Q: The target is a DUF4325 domain-containing protein from Bacteroidaceae: MNEMIKLYDLFGTEIRSRSNADVLREKILDCNISIIDLSQITFISRSFADELCNLSESENIKIYNAKGIVKNMLSIVSESRKNKRIRKTDNAEMKEFSDFKSLSNFLSTIS

The starting antibody Fv, numbered sequentially along each chain, is: VH: QVQLVQSGAEVKKPGASVKVSCKAFGYGFTSYEMHWVRQAPGQGLEWVGWILPKRGITNYAQKFQGRVTMTRDTSISTAYMELSRLRSDDTAVYYCARAASLEIFLDYLAYWGQGTMVTVSS VL: DIQMTQSPSSVSASVGDRVTIACRASQSIDDDLNWYQQRPGKAPQLLIYAANKLQSGVPSRFSGSGSGTDFTLTINSLQPEDFATYYCQQAFSKHSTFGGGTKLEIK

Predicted structure:
Amino acid sequence: MNEMIKLYDLFGTEIRSRSNADVLREKILDCNISIIDLSQITFISRSFADELCNLSESENIKIYNAKGIVKNMLSIVSESRKNKRIRKTDNAEMKEFSDFKSLSNFLSTIS
Amino acid sequence: QVQLVQSGAEVKKPGASVKVSCKAFGYGFTSYEMHWVRQAPGQGLEWVGWILPKRGITNYAQKFQGRVTMTRDTSISTAYMELSRLRSDDTAVYYCARAASLEIFLDYLAYWGQGTMVTVSS
Amino acid sequence: DIQMTQSPSSVSASVGDRVTIACRASQSIDDDLNWYQQRPGKAPQLLIYAANKLQSGVPSRFSGSGSGTDFTLTINSLQPEDFATYYCQQAFSKHSTFGGGTKLEIK
Repeated sequence: MNEMIKLYDLFGTEIRSRSNADVLREKILDCNISIIDLSQITFISRSFADELCNLSESENIKIYNAKGIVKNMLSIVSESRKNKRIRKTDNAEMKEFSDFKSLSNFLSTIS
Repeated sequence: QVQLVQSGAEVKKPGASVKVSCKAFGYGFTSYEMHWVRQAPGQGLEWVGWILPKRGITNYAQKFQGRVTMTRDTSISTAYMELSRLRSDDTAVYYCARAASLEIFLDYLAYWGQGTMVTVSS
Repeated sequence: DIQMTQSPSSVSASVGDRVTIACRASQSIDDDLNWYQQRPGKAPQLLIYAANKLQSGVPSRFSGSGSGTDFTLTINSLQPEDFATYYCQQAFSKHSTFGGGTKLEIK
């Protein structure tokens, strides 16, 4: 059974600070939440949006029912994080590629 | 190159169960949700649900709740969909499909398996 | 669940024609609307996501528009390979749903 949390129930219509993400994180872990519902949320700050993205990536959480300004903020933050991930992935891919070649060679010799 | 390879066609009797597999290639299997979509002969697409492979979290369409079970084996990058108490109207092609990006609020399906025909006949 | 209604259910057109296909949601889905093409005997292929964003590799003759409840897919200057069935999909809610499909046939 997947548990869903409606952020309106925790925070009301507007969520402005990064510290609210700590409250959300505790609730997610305590209740094994897997889905976040953004119904009735009319504003989120950039800092909170960034923490939502952090939580989703780290805890494998899906977010639904975002619209208007809230969805726009999430899109802006998600695009910004994608650019940072591309830079990290380029370095990791180069490193992983080197490791992958080494691993592939190793597997070829032992099989 | 992302590729999804599904198990072969199945013929089942009413009341039986079927388990379809979807092996993933070319990406980090645990990083993306896997969706299942079915299509009865001559009919439209019907969303069945998704699984998040990292923790095995699932989300099923209401119609299938209680009859569908989605699982995965991360060691072989394979997702599974099992449908129980089969009826003749469960006859369909069953597709696995991967979400297109890591964006957690955009569920669009860019990569599809070849489909698995499941026929339920008495 | 959010119901998606496509119209028309089928349309006949000739190569070179311009075709529009409509999709209506039973409630607002913002811009979380995707379009798929399915050729006979093949898996669906993503054409458009987020109402109007073209998937990589999709020809520019395809375009999407709309937000809220009313959406359209437009195909300019139909090519022989465009004769297929088209589906819309809402991805706004946790239980995604597809439209019933629109079959585009050669006249």

A: Every structure and binding outcome here is predicted rather than measured.

Q: In the first round, do VH L102E and I104E improve on the starting design?

A: No, predicted binding falls sharply. VH Ile104 originally rests against the target's Cys53, Ser56 and Ile63, while VH Leu102 only grazes target Arg85. The variant cannot be placed reliably. Burying a charge at 104 is a plausible cause, though the two swaps aren't separated.

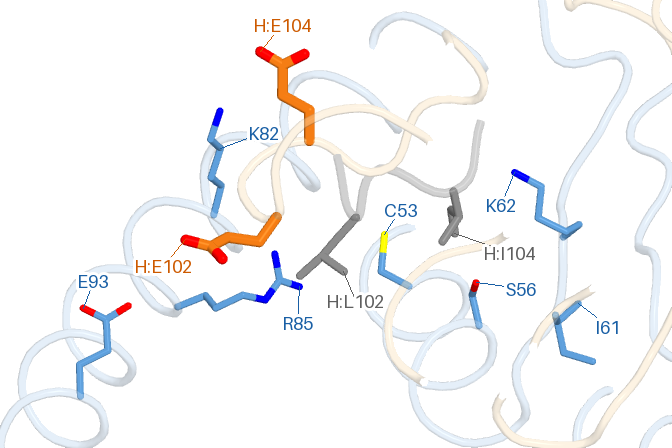
VH I104E and L102E overlaid on the earlier pose near target Cys53, Ser56 and Arg85, with old side chains gray, new ones orange and target residues blue. These views use one predicted model apiece and draw its polar contacts as dashes; the description keeps to bonds found in a majority of the models.

Q: Should I expect VH K54H to leave binding intact, or change it?

A: Expect a large change for the worse. VH Lys54 lies against target Asn60, and with histidine no dependable pose emerges. A ring may fit poorly where a flexible chain did, but that contact hardly explains so large a loss.

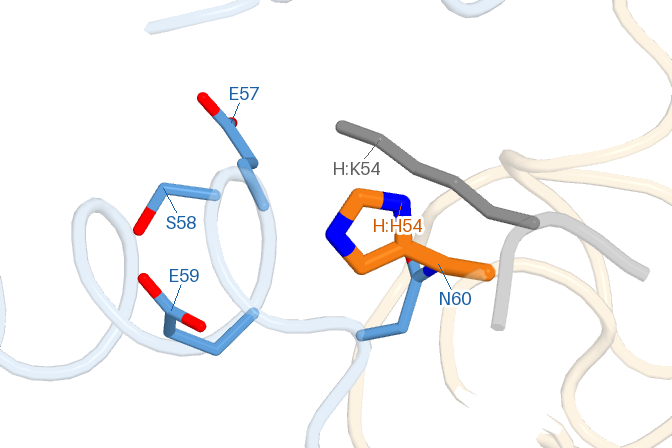
VH K54H beside target Ser58, Glu59 and Asn60.

Q: Do VH F105W and VL D31N impair binding?

A: No, predicted binding is about the same, so the start remains the running best. VH Phe105 touches target Leu74 and Ser75, and tryptophan keeps the Leu74 contact. VL Asn31 replaces a salt bridge to target Lys71 with a hydrogen bond. New contacts nearby may offset what is lost.

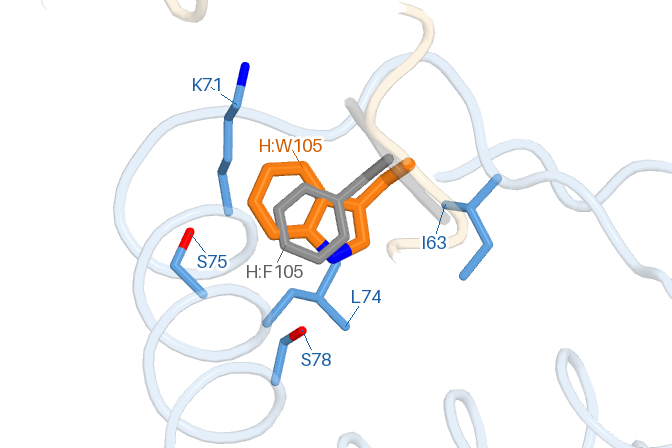
VH F105W near target Lys71, Leu74 and Ser75.

Q: Compared with the running best, does a version with VL D31N, F92Q and K94P bind better?

A: Yes, it is predicted to bind far better, and all three swaps carry forward. VL Gln92 keeps phenylalanine's backbone pairing with target Asn65, adds hydrogen bonds to the backbone of Asn65 and Ala66, and leans on Lys67. Its amide can satisfy exposed backbone groups as a phenyl ring cannot. VL Pro94 meets target Tyr64, as lysine did, while VL positions 30 and 31 lose their salt bridges to target Lys71. The glutamine bonds look useful, but the credit belongs to the set.

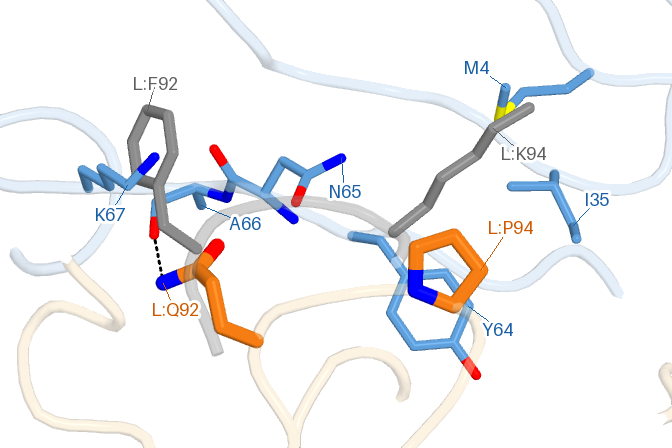
VL F92Q and K94P with target Tyr64, Asn65, Ala66 and Lys67.

Q: Would VH Y27A, R55G and L102Q change binding or leave it alone?

A: They make modelled binding much worse. VH Arg55 hydrogen-bonds to target Glu59 and Asn60, whereas glycine holds nothing steadily. VH position 102 moves from target Arg85 to Lys82, and VH position 27 has no lasting contact either way. The pose shifts, and VH Trp50 and Leu52 lose packing, so the damage extends beyond the swapped sites.

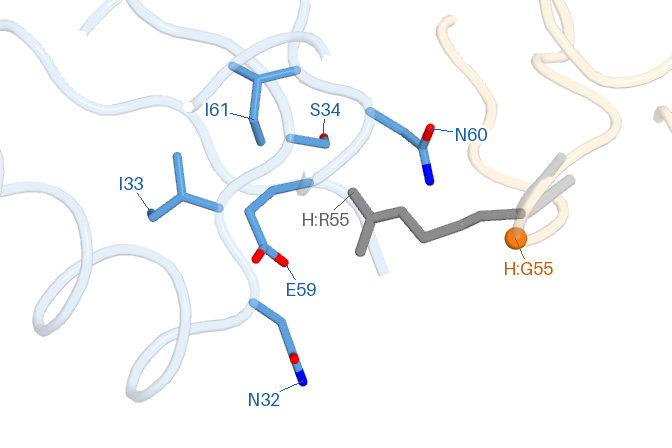
VH R55G near target Asn32, Glu59 and Asn60.

Q: Does VH I104P weaken binding?

A: No, it improves predicted binding and joins the running best. Proline preserves isoleucine's packing against target Ser56 and Ile63 and its backbone hydrogen bond to Lys62, then adds a backbone pairing with Ile63. VH Asn59 also reaches target Ile35. The ring probably holds CDR-H3 in a suitable shape while keeping this spot nonpolar.

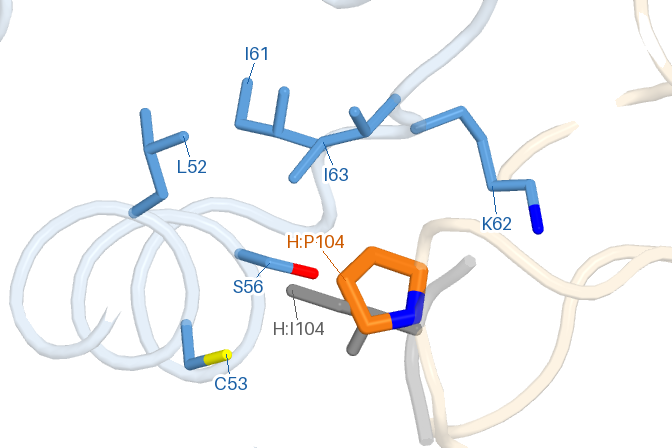
VH I104P against target Ser56, Lys62 and Ile63.

Q: Is VH P104T an improvement on the running best?

A: No, computed binding declines, so proline stays. Threonine hydrogen-bonds to target Ser56 but gives up the packing and the backbone pairing with Ile63, and the pose moves. Taken with isoleucine and glutamate, this suggests the site prefers nonpolar side chains.

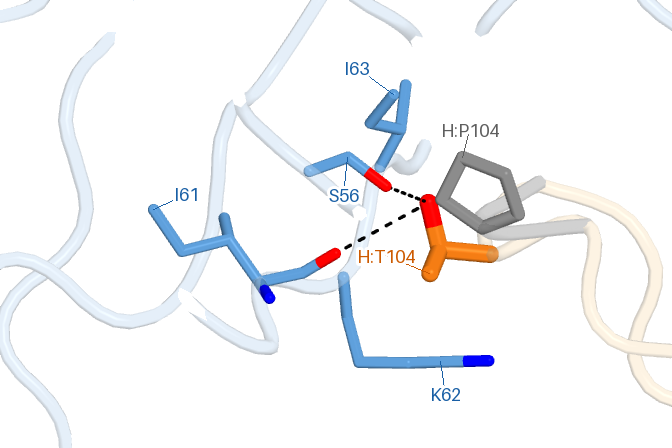
VH P104T beside target Ser56, Lys62 and Ile63.

Q: What should I expect from VH E33Q, R55F and E103K, a change or none?

A: Predicted binding is essentially intact, and the swaps aren't kept. VH Gln33 trades a salt bridge with target Lys62 for a hydrogen bond. VH Phe55 loses arginine's side-chain hydrogen bonds but settles against target Glu59 and Asn60. VH Lys103 drops a hydrogen bond to target Ser78 and forms a salt bridge with Glu79. Gains and losses may cancel in the shifted pose.

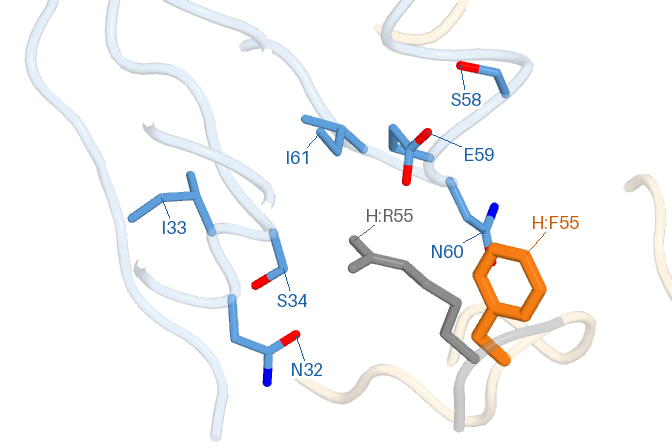
VH R55F near target Asn32, Glu59 and Asn60.

Q: Does VL P94S hurt binding?

A: No, modelled binding holds level, and the running best is unchanged. Serine loses proline's contact with target Ile35 but still meets Tyr64. Lysine did too, so this position appears permissive.

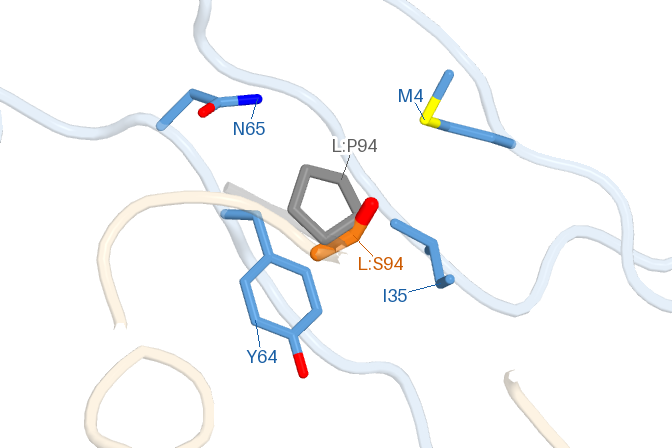
VL P94S beside target Ile35 and Tyr64.

Q: Do VH E33W and D107V beat the running best?

A: No, predicted binding drops steeply. VH Glu33 and Asp107 both form salt bridges with target Lys62, and Asp107 also hydrogen-bonds to target Tyr64. Tryptophan merely rests against the lysine, valine scarcely reaches it, and other contacts fall away. Leaving that positive charge without either acidic partner is a likely cost, and tryptophan's bulk may add to it.

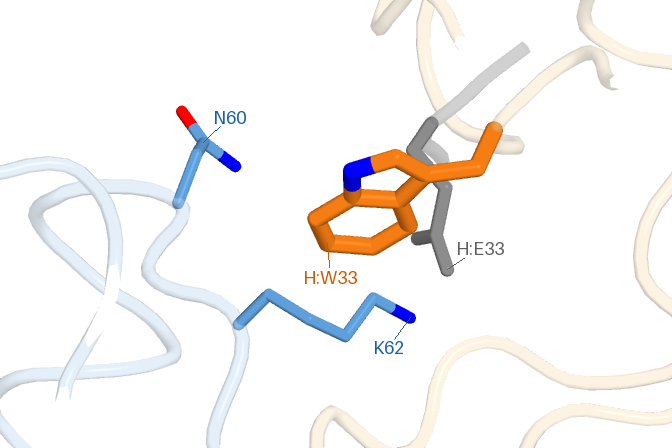
VH E33W with target Asn60 and Lys62.

Q: Will binding stay the same with VH D107L and VL S28T, or change?

A: It is predicted to change for the worse. Leucine can make neither aspartate's salt bridge to target Lys62 nor its hydrogen bond to Tyr64. VL Thr28 sits more firmly against target Lys67 than serine did, which apparently fails to compensate.

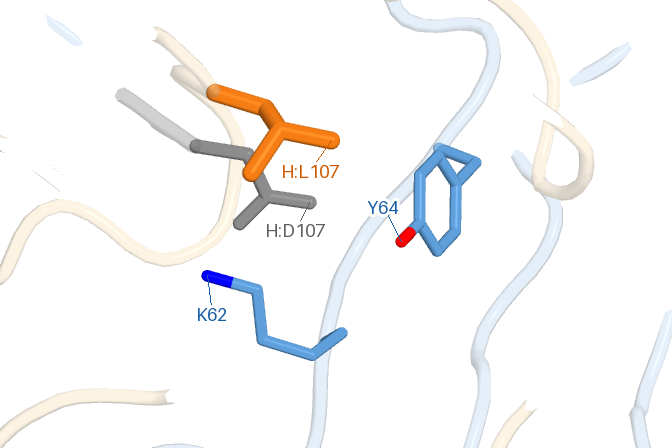
VH D107L next to target Lys62 and Tyr64.

Q: Do VH E103D and VL Q92S impair binding?

A: Yes, severely, in the prediction. VH Asp103 still hydrogen-bonds to target Ser78 and gains a salt bridge with Lys82. VL Ser92 keeps the backbone pairing and bonds to target Lys67, but loses glutamine's packing and side-chain bonds to target Asn65 and Ala66. Serine may be too short, although neither swap is tried alone.

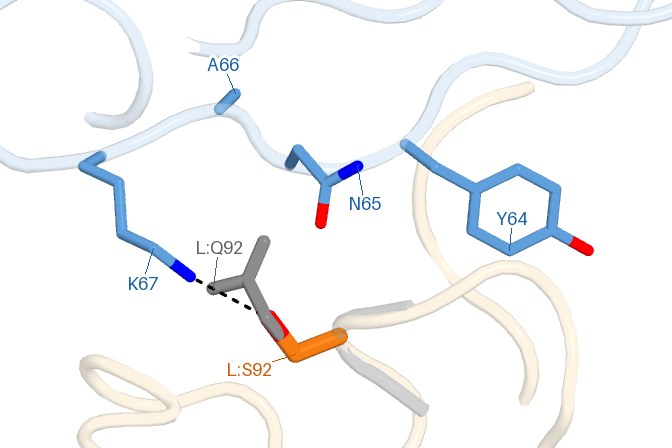
VL Q92S with target Asn65, Ala66 and Lys67.

Q: Does the VH W50I version bind better than the running best?

A: No, computed binding is weaker. VH Trp50 spans target Ile35, Lys62 and Tyr64 and hydrogen-bonds to that tyrosine. Isoleucine only brushes the latter two, suggesting that the site needs the broad ring, its hydrogen-bond donor, or both.

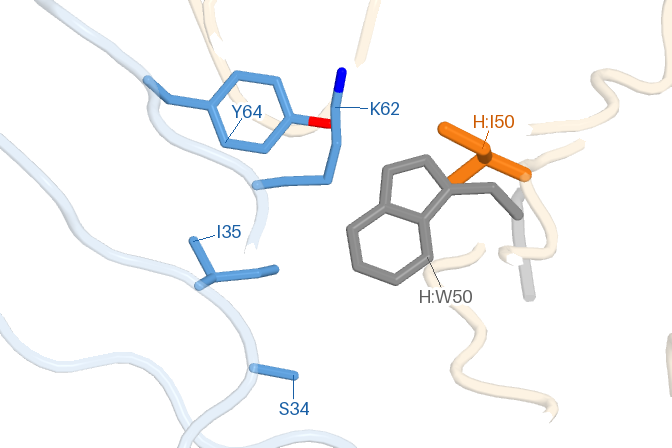
VH W50I among target Ile35, Lys62 and Tyr64.

Q: Should VH I57D and R98G leave binding as it is, or alter it?

A: They alter predicted binding for the better, and both are kept. VH Asp57 lies against target Ser34, as isoleucine did, and VH position 98 has no stable target contact before or after. VH Thr58 gains hydrogen bonds to the backbone of target Met1 and Asn2, while VH Arg55 exchanges a bond to target Glu59's backbone for one to Asn32's. The loops may settle differently, but the swapped residues' own contacts don't explain the gain.

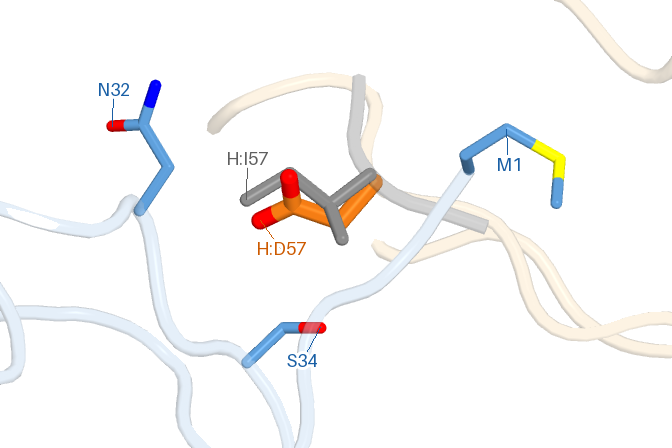
VH I57D near target Met1, Asn32 and Ser34.

Q: Is binding impaired by VH M34I?

A: No, it is predicted to stay about level, and methionine remains. Neither side chain engages the target consistently.

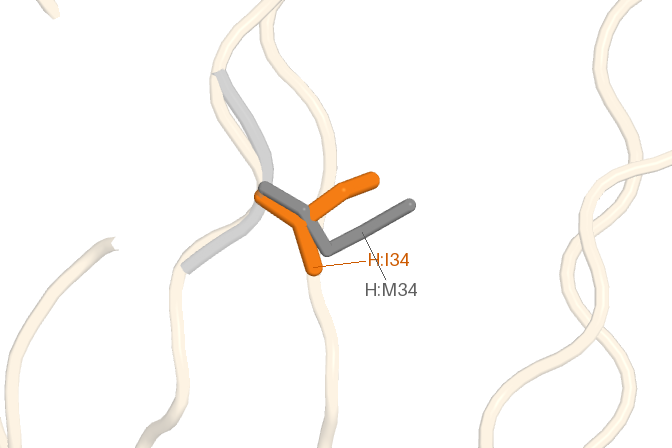
VH M34I, with no target residue close enough to draw.

Q: Which design is best overall?

A: The one with VH I57D, R98G and I104P plus VL D31N, F92Q and K94P. It has a confidently modelled interface and is predicted to bind far better than the start.

Its sequence is: VH: QVQLVQSGAEVKKPGASVKVSCKAFGYGFTSYEMHWVRQAPGQGLEWVGWILPKRGDTNYAQKFQGRVTMTRDTSISTAYMELSRLRSDDTAVYYCAGAASLEPFLDYLAYWGQGTMVTVSS VL: DIQMTQSPSSVSASVGDRVTIACRASQSIDNDLNWYQQRPGKAPQLLIYAANKLQSGVPSRFSGSGSGTDFTLTINSLQPEDFATYYCQQAQSPHSTFGGGTKLEIK

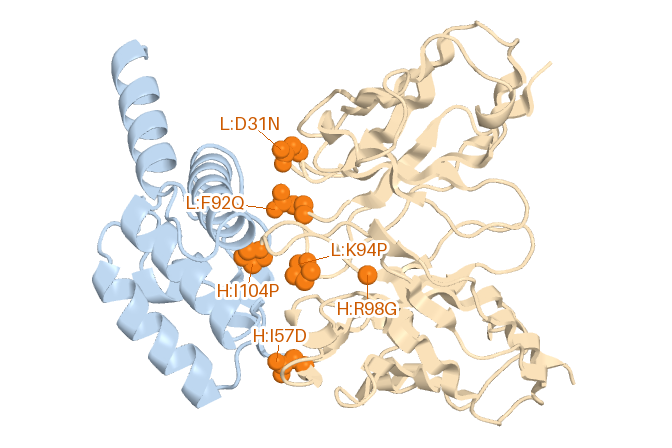
The final complex, with the target pale blue, the binder pale orange and side chains that differ from the start as orange spheres.

Q: What does this target want from a binder?

A: The predictions favor a grip centered on target Lys62 and Tyr64, with a large aromatic at VH Trp50 and acids at VH Asp107 and Glu33. Glutamine at 33 is tolerated in one combination, while both variants lacking Asp107 fare worse.

They also favor hydrogen bonds to the target's backbone. Nonpolar, rigid VH Pro104 pairs with target Ile63, and the long amide of VL Gln92 reaches target Asn65 and Ala66, though its support comes from combined swaps. An aromatic at VH 105 covers the target helix around Leu74. VH Asp57 and Gly98 help as a pair, and VL 94 allows some variety.

The predictions argue against polar side chains at VH 104, shrinking VH Trp50, and histidine in place of VH Lys54. With less certainty about individual blame, they also discourage hydrophobic residues at VH 107, glycine at VH 55 and serine at VL 92.